# Minibinder against an EEF1A lysine methyltransferase 3-like protein

The target is an EEF1A lysine methyltransferase 3-like protein from Elasmobranchii, the sharks and rays; the sequence used may be a single domain of it. The binder is a 63-residue minibinder with three helices.

Target sequence: MESLTATMYHKYSSSKTPEIENLNSNPSIRRSNFEFCGFHLRIARFMGAEMGVSSYVWESGIVLCRYFEKENLNFTGKKLLELGSGTGIVGILATLLGGTVTMTDQPEIMKQINNNISINIPFACRHRLNTCALNWGEDHTHFATDYDIILGSDIVYSSSSYPALLDTLRYFCNQRTTIYLASELRSGNGSLPFHEMILPTHFNCQIVDRLDTKYIAVYKLTSKK

Starting design: SEEIRKLAKLFKKAFEKYAKRQGDKDSEELYEKFLKEFLEIFKDFYGDDDMKEFLEYVKELFE

Predicted structure:
């Protein structure tokens, strides 16, 4: 049974987990510090079996954040949707860069994401950020289609989820939409053929950044229309 | 179909990238591994007739 596939993403209640734990005294929580675009980010990771891979700050997310920094990107006035937010580091940075961001993942990940929002997002900016559950290929149609930018870092790793992910990307991608996927192109999980063969039949695809020593690429996808 | 022909061209291009990353190992073994990996995801996107057509085009391109 695949623990990290789209079939493992569960629908959320509209209620959020309201509580912020004291992360400094909890041994089940790990912290890492990052700096991007002049922002210092403190990312807490909740360590538990139910968190799976979502408790990690994957290097593809780091590469995507550095791409934003390298390109001096600013998201002011842009609506963004993040798929598979994990720790929230990419979506949090996008919010600090001026974006209005909806961050999505499985229900059990929301506590981690909301905690990292509370640590890193100034109160005055929180109106530009929300979190919501999203099951690829299932409940994505309940979401608006007016996003300017779609973000995904290291979400292409389980081949059983690829059709649902494709359906989800196609649903959200309109003529003004830019999709950024940052991925480690691992052998054996179909990631390379998904990015290099499947996605180009549906999108204009361009590699805009790479970390070749780690086999990581940032793909920019746009509508073929 | 033109979509399947384009997919075969993309396969050749992607395989060449894959093989380069693997160094100078046995290229027939690498081809079979890469093809197997793609065919595992192919079945979720395309039907059996498309697979037959794809394999015919790929054969042409590698000859």
């Amino acid at each position: 049974m695949e623990s990290l596939t789209a079939t493992m993403y569960h629908k959320y209640s509209s209620s959020k987990t309201p509580e912020i734990e004291n992360l400094n005294s909890n041994p089940s929580i790990r912290r890492s510090n990052f700096e991007f675009c002049g922002f210092h980010l403190r990312i807490a990771r909740f360590m538990g079996a139910e968190m799976g891979v979502s408790s990690y700050v994957w290097e593809s997310g780091i590469v995507l954040c550095r791409y934003f920094e390298k390109e001096n990107l600013n998201f002011t006035g842009k609506k963004l949707l993040e798929l598979g937010s994990g720790t929230g580091i990419v979506g949090i940075l996008a919010t600090l860069l001026g974006g209005t961001v909806t961050m999505t993942d499985q229900p059990e990940i929301m506590k981690q994401i909301n905690n990292n929002i509370s640590i890193n997002i100034p109160f005055a900016c929180r109106h530009r950020l929300n979190t919501c559950a999203l099951n690829w290929g299932e409940d994505h149609t309940h979401f608006a289609t007016d996003y300017d930018i779609i973000l995904g870092s290291d979400i292409v790793y389980s081949s059983s989820s690829y059709p649902a992910l494709l359906d989800t990307l196609r649903y959200f991608c309109n003529q003004r939409t830019t999709i950024y996927l940052a991925s480690e192109l691992r052998s054996g999980n179909g990631s390379l053929p998904f990015h290099e063969m499947i996605l180009p039949t549906h999108f204009n695809c361009q590699i805009v950044d790479r970390l070749d020593t780690k086999y990581i690429a940032v793909y920019k996808l746009t509508s073929k229309k | 179909s033109e979509e399947i022909r384009k997919l075969a061209k993309l396969f050749k291009k992607a395989f060449e990238k894959y093989a380069k990353r693997q160094g100078d190992k046995d290229s027939e073994e690498l081809y079979e591994k890469f093809l197997k990996e793609f065919l595992e995801i192919f079945k979720d996107f395309y039907g059996d007739d498309d697979m037959k057509e794809f394999l015919e085009y790929v054969k042409e391109l590698f000859e």

Structures and binding effects alike are computed from models, and nothing here has been tested in the laboratory.

## The starting design and how it sits

Helices 1 and 2 of the binder carry most of the interface. On helix 1, L7 and F11 rest against the target's M197, L10 against P200 and Y18 against L192, while K17 forms a salt bridge with E196 but also lies near the like-charged R210. On helix 2, F34 meets L192, F38 meets P193 and M197, and I41 and F45 reach a nonpolar patch that includes Y162, P193 and F194. D44 touches P163. The side chain of E37 hydrogen-bonds to the target backbone at G188, N189 and G190. Helix 3 adds F54, against M197.

Each variant below is made on the incumbent, the best design so far, and replaces it only if it is predicted to bind better. The first incumbent is the starting design.

## Helix 1 and helix 2 across M197 and P193

The first substitution is L to M at position 7, on helix 1, where the leucine rests against M197. Predicted affinity is decreased relative to the incumbent. The new methionine touches T201 instead of M197. Trading a nonpolar neighbor for a more polar one may explain the loss.

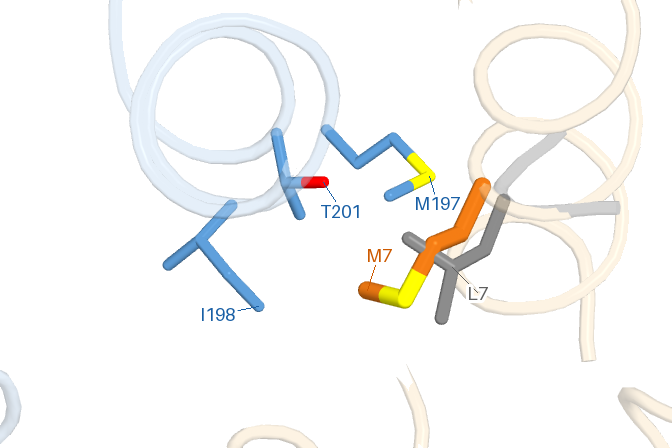
Close-up of L to M at position 7, with the old side chain in gray, the new one in orange and target residues M197, I198 and T201 in blue. In every panel, a dashed line is a polar contact in that particular model; the text follows the consensus of the predictions, so the two can differ.

The next variant is I to V at position 41, on helix 2. The isoleucine touches Y162, P193 and F194 of the target. Summary, as predicted: a neutral change, so the incumbent stays. The valine keeps Y162 and P193, gives up F194, and picks up G190 and I198. Valine is slightly smaller but just as nonpolar, which probably suits this patch equally well.

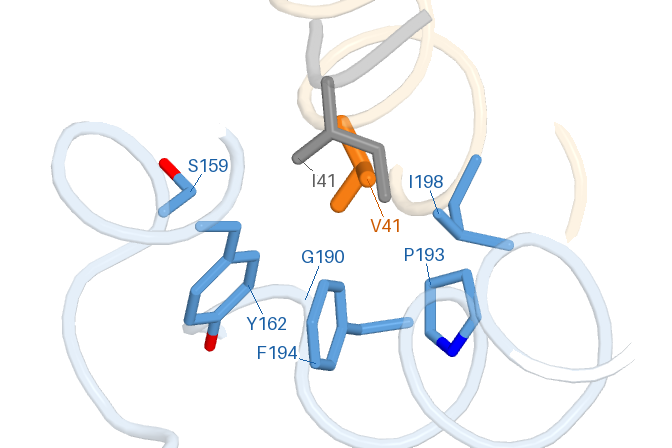
Close-up of I to V at position 41, with target residues S159, Y162, G190, P193, F194 and I198.

At position 10 on helix 1, the substitution is L to N; the leucine sits against P200. The modeled interaction keeps the strength of the incumbent, which is retained. The asparagine side chain hydrogen-bonds to T201 and to the backbone of M197. Elsewhere, E3 now touches T201 and F34 touches M197. The new polar contacts plausibly make up for the lost nonpolar one.

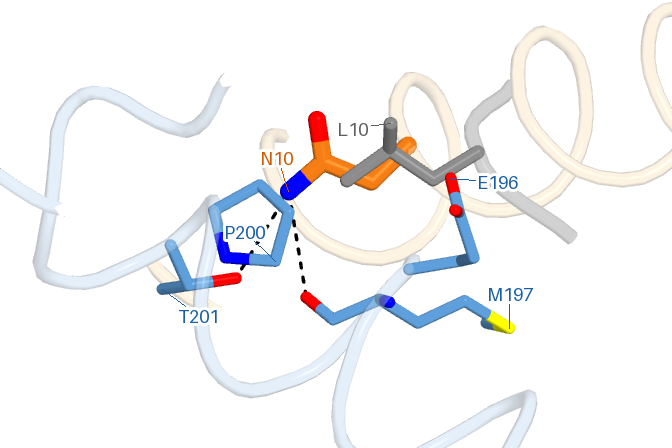
Close-up of L to N at position 10, with target residues E196, M197, P200 and T201.

F to L at position 38 changes a helix 2 residue that lies against P193 and M197. Relative to the incumbent, the substitution is predicted to make the minibinder a poorer binder of the target. The leucine still touches both residues, and F42 gains contacts with M197 and I198. The contact list alone does not account for the drop; the loss of a large aromatic ring is a likely cause.

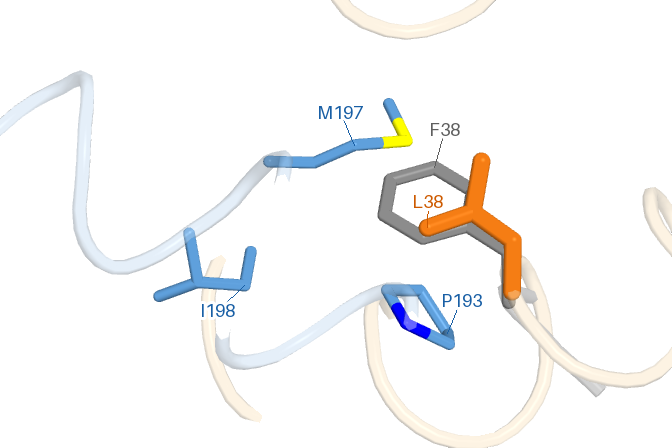
Close-up of F to L at position 38, with target residues P193, M197 and I198.

## The start of helix 1 and the F34 site

E to Q at position 3 removes a negative charge near the start of helix 1, from a residue with no steady contact to the target. The variant is predicted to bind about as well as the incumbent, which stays in place. The glutamine makes no steady contact either. Further away, R21 comes to rest on R210 and F54 loses M197. With neither side chain engaged, little effect from the charge change is unsurprising.

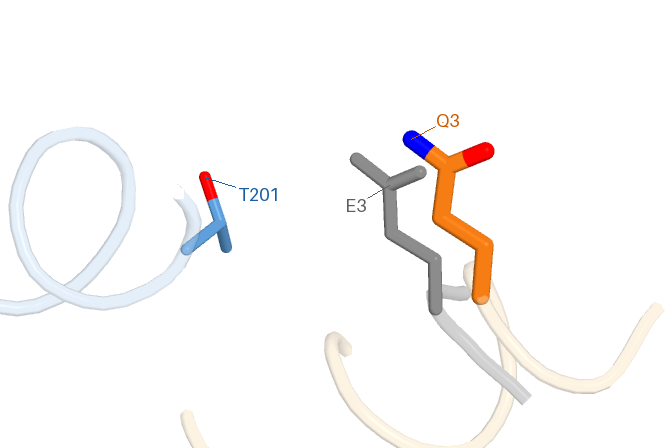
Close-up of E to Q at position 3, with target residue T201.

F to G at position 34, on helix 2, removes the aromatic side chain that sits against L192. The substitution is predicted to leave the binder's hold on the target much looser. The model gives no reliable placement for this variant, so there are no new contacts to read. Glycine has no side chain to cover L192, and that is the probable reason.

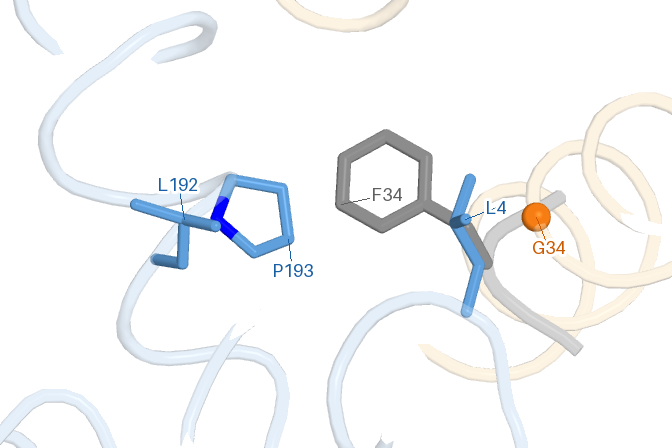
Close-up of F to G at position 34, with target residues L4, L192 and P193.

Position 7 returns with L to N, again replacing the leucine that touches M197. Predicted affinity is greatly decreased relative to the incumbent. Here too the modeled pose is too uncertain to interpret. A likely reason is that a polar amide is a poor partner for the nonpolar side chain of M197.

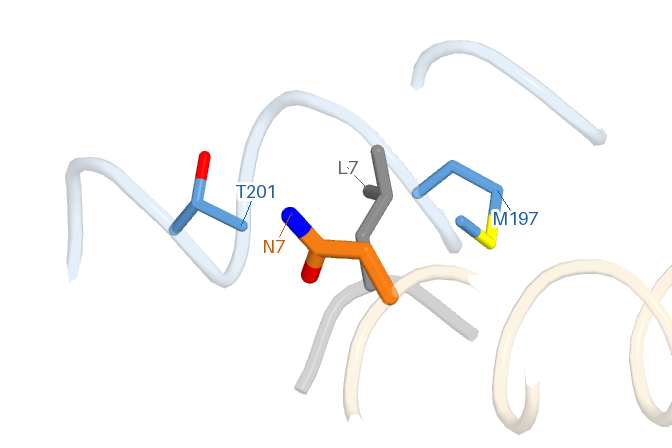
Close-up of L to N at position 7, with target residues M197 and T201.

The same leucine is then replaced by a smaller nonpolar residue: L to A at position 7. Summary, as predicted: a neutral change, and the incumbent holds. The alanine only grazes M197, and the whole pose shifts. K17 now touches L192 and E196, and F34 touches P193, while Y18 loses L192 and E37 loses its hydrogen bonds to the backbone of G188 and G190. These rearranged contacts may offset the smaller side chain.

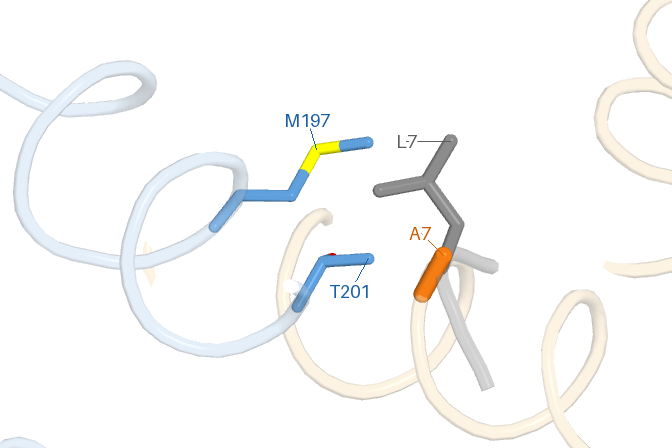
Close-up of L to A at position 7, with target residues M197 and T201.

## From the I41 patch to the middle of helix 1

I to W at position 41 puts a much larger aromatic residue where isoleucine touches Y162, P193 and F194. The modeled interaction loses a great deal of strength against the incumbent. No dependable pose emerges. Since valine is tolerated here, sheer size is the likely problem: the patch may have no room for tryptophan.

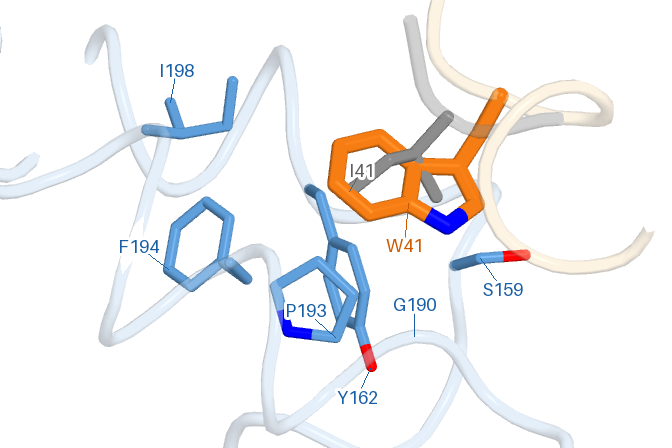
Close-up of I to W at position 41, with target residues S159, Y162, G190, P193, F194 and I198.

F to Y at position 11 adds a hydroxyl to the helix 1 ring that rests on M197. Relative to the incumbent, the substitution is predicted to make a poorer binder of the target. The tyrosine still touches M197, so the contacts do not show the cause. The added polar group beside a nonpolar residue is one possible cost.

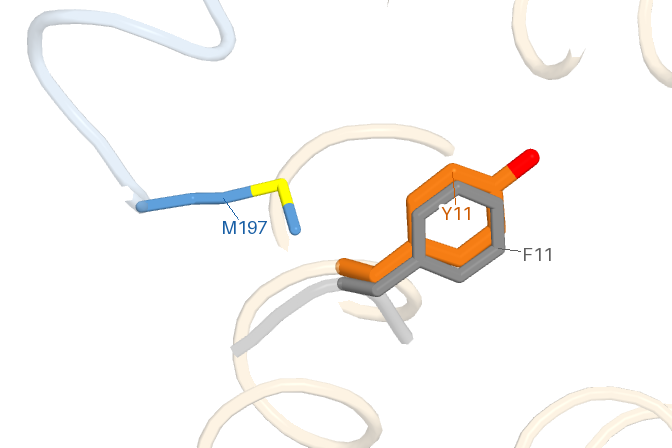
Close-up of F to Y at position 11, with target residue M197.

Y to K at position 46 changes a loop residue just after helix 2. The tyrosine has only marginal contact with I198 and T201. The variant is predicted to bind the target far worse. It has no trustworthy pose, and the slight contacts of the original tyrosine do not explain so large an effect. Swapping an aromatic ring for a positive charge may matter in ways the contacts miss.

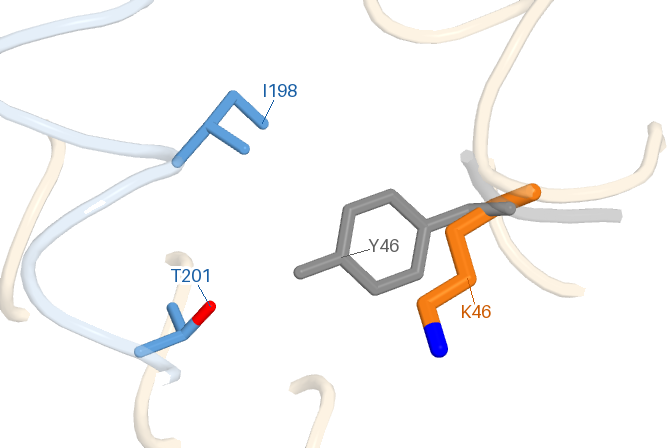
Close-up of Y to K at position 46, with target residues I198 and T201.

A to L at position 14 enlarges a small helix 1 residue that barely reaches E196 and M197. The substitution is predicted to leave the binder's hold on the target looser than the incumbent's. The leucine gains firm contact with L192, E196 and M197, but E37 loses P193 and F54 loses M197. The extra bulk may gain local contact at the expense of the rest of the interface.

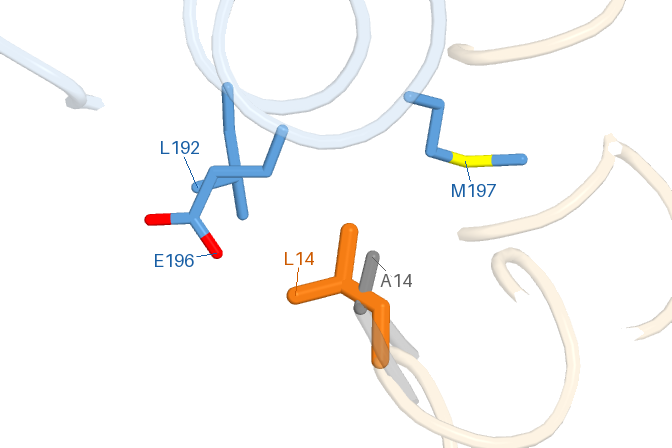
Close-up of A to L at position 14, with target residues L192, E196 and M197.

## Helix 1 and the loop that follows it

Position 14 is varied again, this time A to T, from the same alanine with its slight contact to E196 and M197. Predicted affinity is increased relative to the incumbent, so T14 is carried forward. The threonine rests on M197, and R21 comes up against R210. K17 loses its salt bridge with E196 and F54 loses M197. A side chain between alanine and leucine in size may suit this spot best.

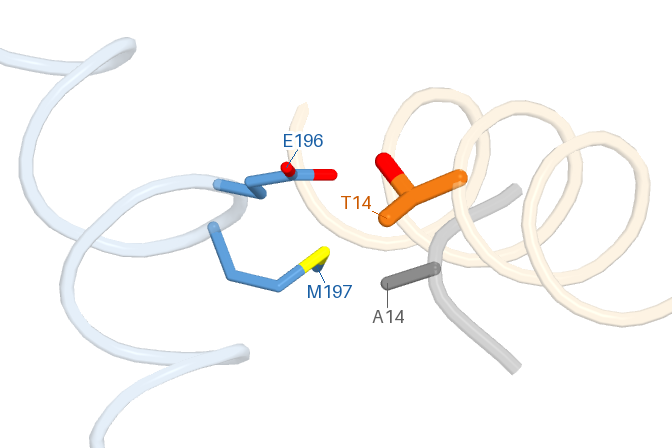
Close-up of A to T at position 14, with target residues E196 and M197.

With T14 in place, F to S at position 11 swaps the ring on M197 for a small polar side chain. Summary, as predicted: a setback, and the T14 design remains the incumbent. The serine still touches M197. K17 regains its salt bridge with E196 and T14 reaches L192, but L10 loses P200 and Y18 loses L192. Losing a large nonpolar ring is the likely cost, and it outweighs the regained salt bridge.

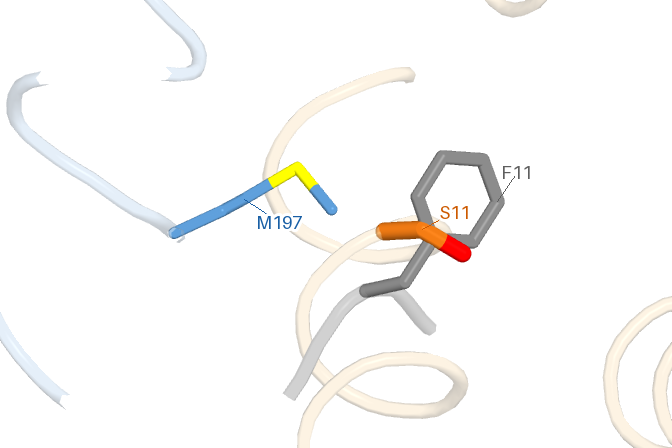
Close-up of F to S at position 11, with target residue M197.

R to Y at position 21 changes a residue in the loop after helix 1. The arginine forms a salt bridge with D212 but also lies against the like-charged R210. The modeled interaction keeps the strength of the incumbent, which stays. The tyrosine touches L185, L192 and Y215 instead. K17 regains its salt bridge with E196, while L10 loses P200, F34 loses L192 and E37 loses its hydrogen bond to the G188 backbone. Gains and losses appear to balance.

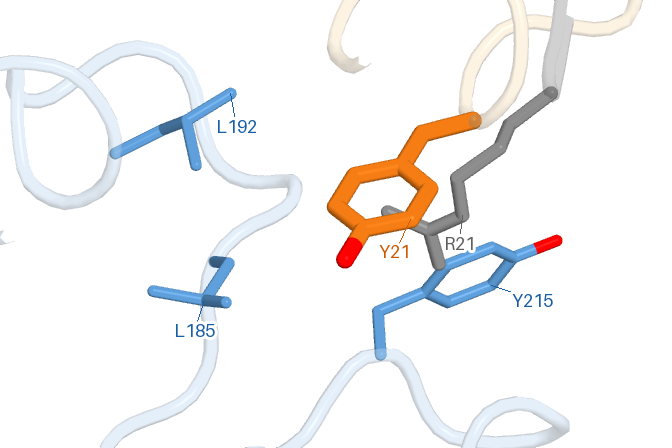
Close-up of R to Y at position 21, with the old binder laid onto the new pose and target residues L185, L192 and Y215.

Q to L at position 22, in the same loop, replaces a polar residue that has no steady contact with the target. Relative to the incumbent, the substitution is predicted to make a better binder of the target, and L22 is carried forward alongside T14. The leucine touches nothing on the target either. Instead, K17 regains its salt bridge with E196, and Y18 both touches E196 and hydrogen-bonds to it, while T14 gives up M197. Any benefit is therefore probably indirect, and the contacts do not show how it arises.

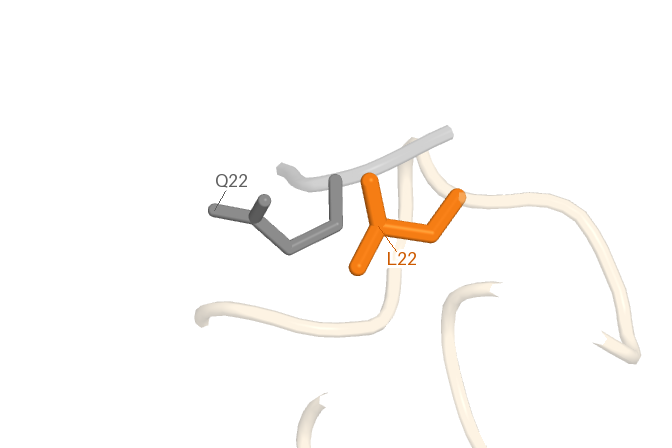
Close-up of Q to L at position 22, where no target residue is close enough to be drawn.

## The final design

The best design carries two substitutions, A to T at position 14 and Q to L at position 22. It is predicted to bind far better than the starting design, with a confidently modeled interface.

Final design: SEEIRKLAKLFKKTFEKYAKRLGDKDSEELYEKFLKEFLEIFKDFYGDDDMKEFLEYVKELFE

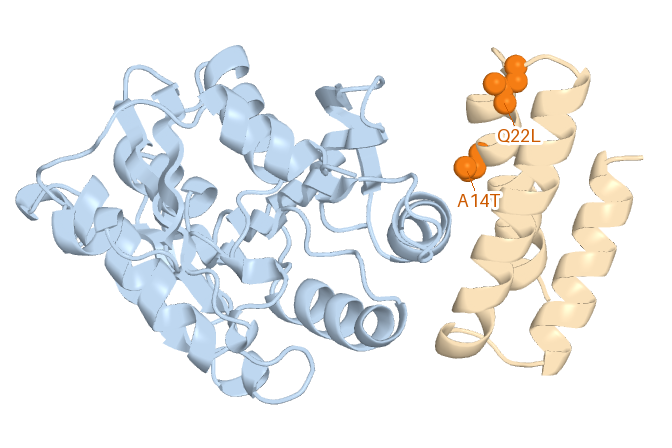
The whole final complex, with the target in pale blue, the binder in pale orange and the side chains that differ from the start as orange spheres.

## What this target wants from a binder

The predictions favor a nonpolar face across M197, P193 and L192. Position 11 favors phenylalanine over tyrosine or serine, and position 38 favors it over leucine. Position 34 needs a side chain; only glycine has been tried there, so phenylalanine is a safe choice rather than a proven optimum. Position 7 accepts leucine or alanine, does less well with methionine and is badly hurt by asparagine. Position 10 is more forgiving, since asparagine can find polar partners.

Around Y162, P193 and F194, position 41 suits a medium-sized nonpolar side chain, isoleucine or valine, and tryptophan is best avoided. F45 covers the same region but is untested.

Position 14 favors threonine over both alanine and leucine. Near E196, K17 and Y18 offer a positive charge and a hydrogen bond, and E37 holds the backbone at N189 and G190. None of these three has been varied, so their value is inferred from contacts alone.

Position 46 should stay tyrosine rather than lysine, and position 22 favors leucine over glutamine, though contacts explain neither. Positions 3 and 21 tolerate the changes tried. A residue away from the target can still matter, and added contact, as with leucine at position 14, does not guarantee a better predicted binder.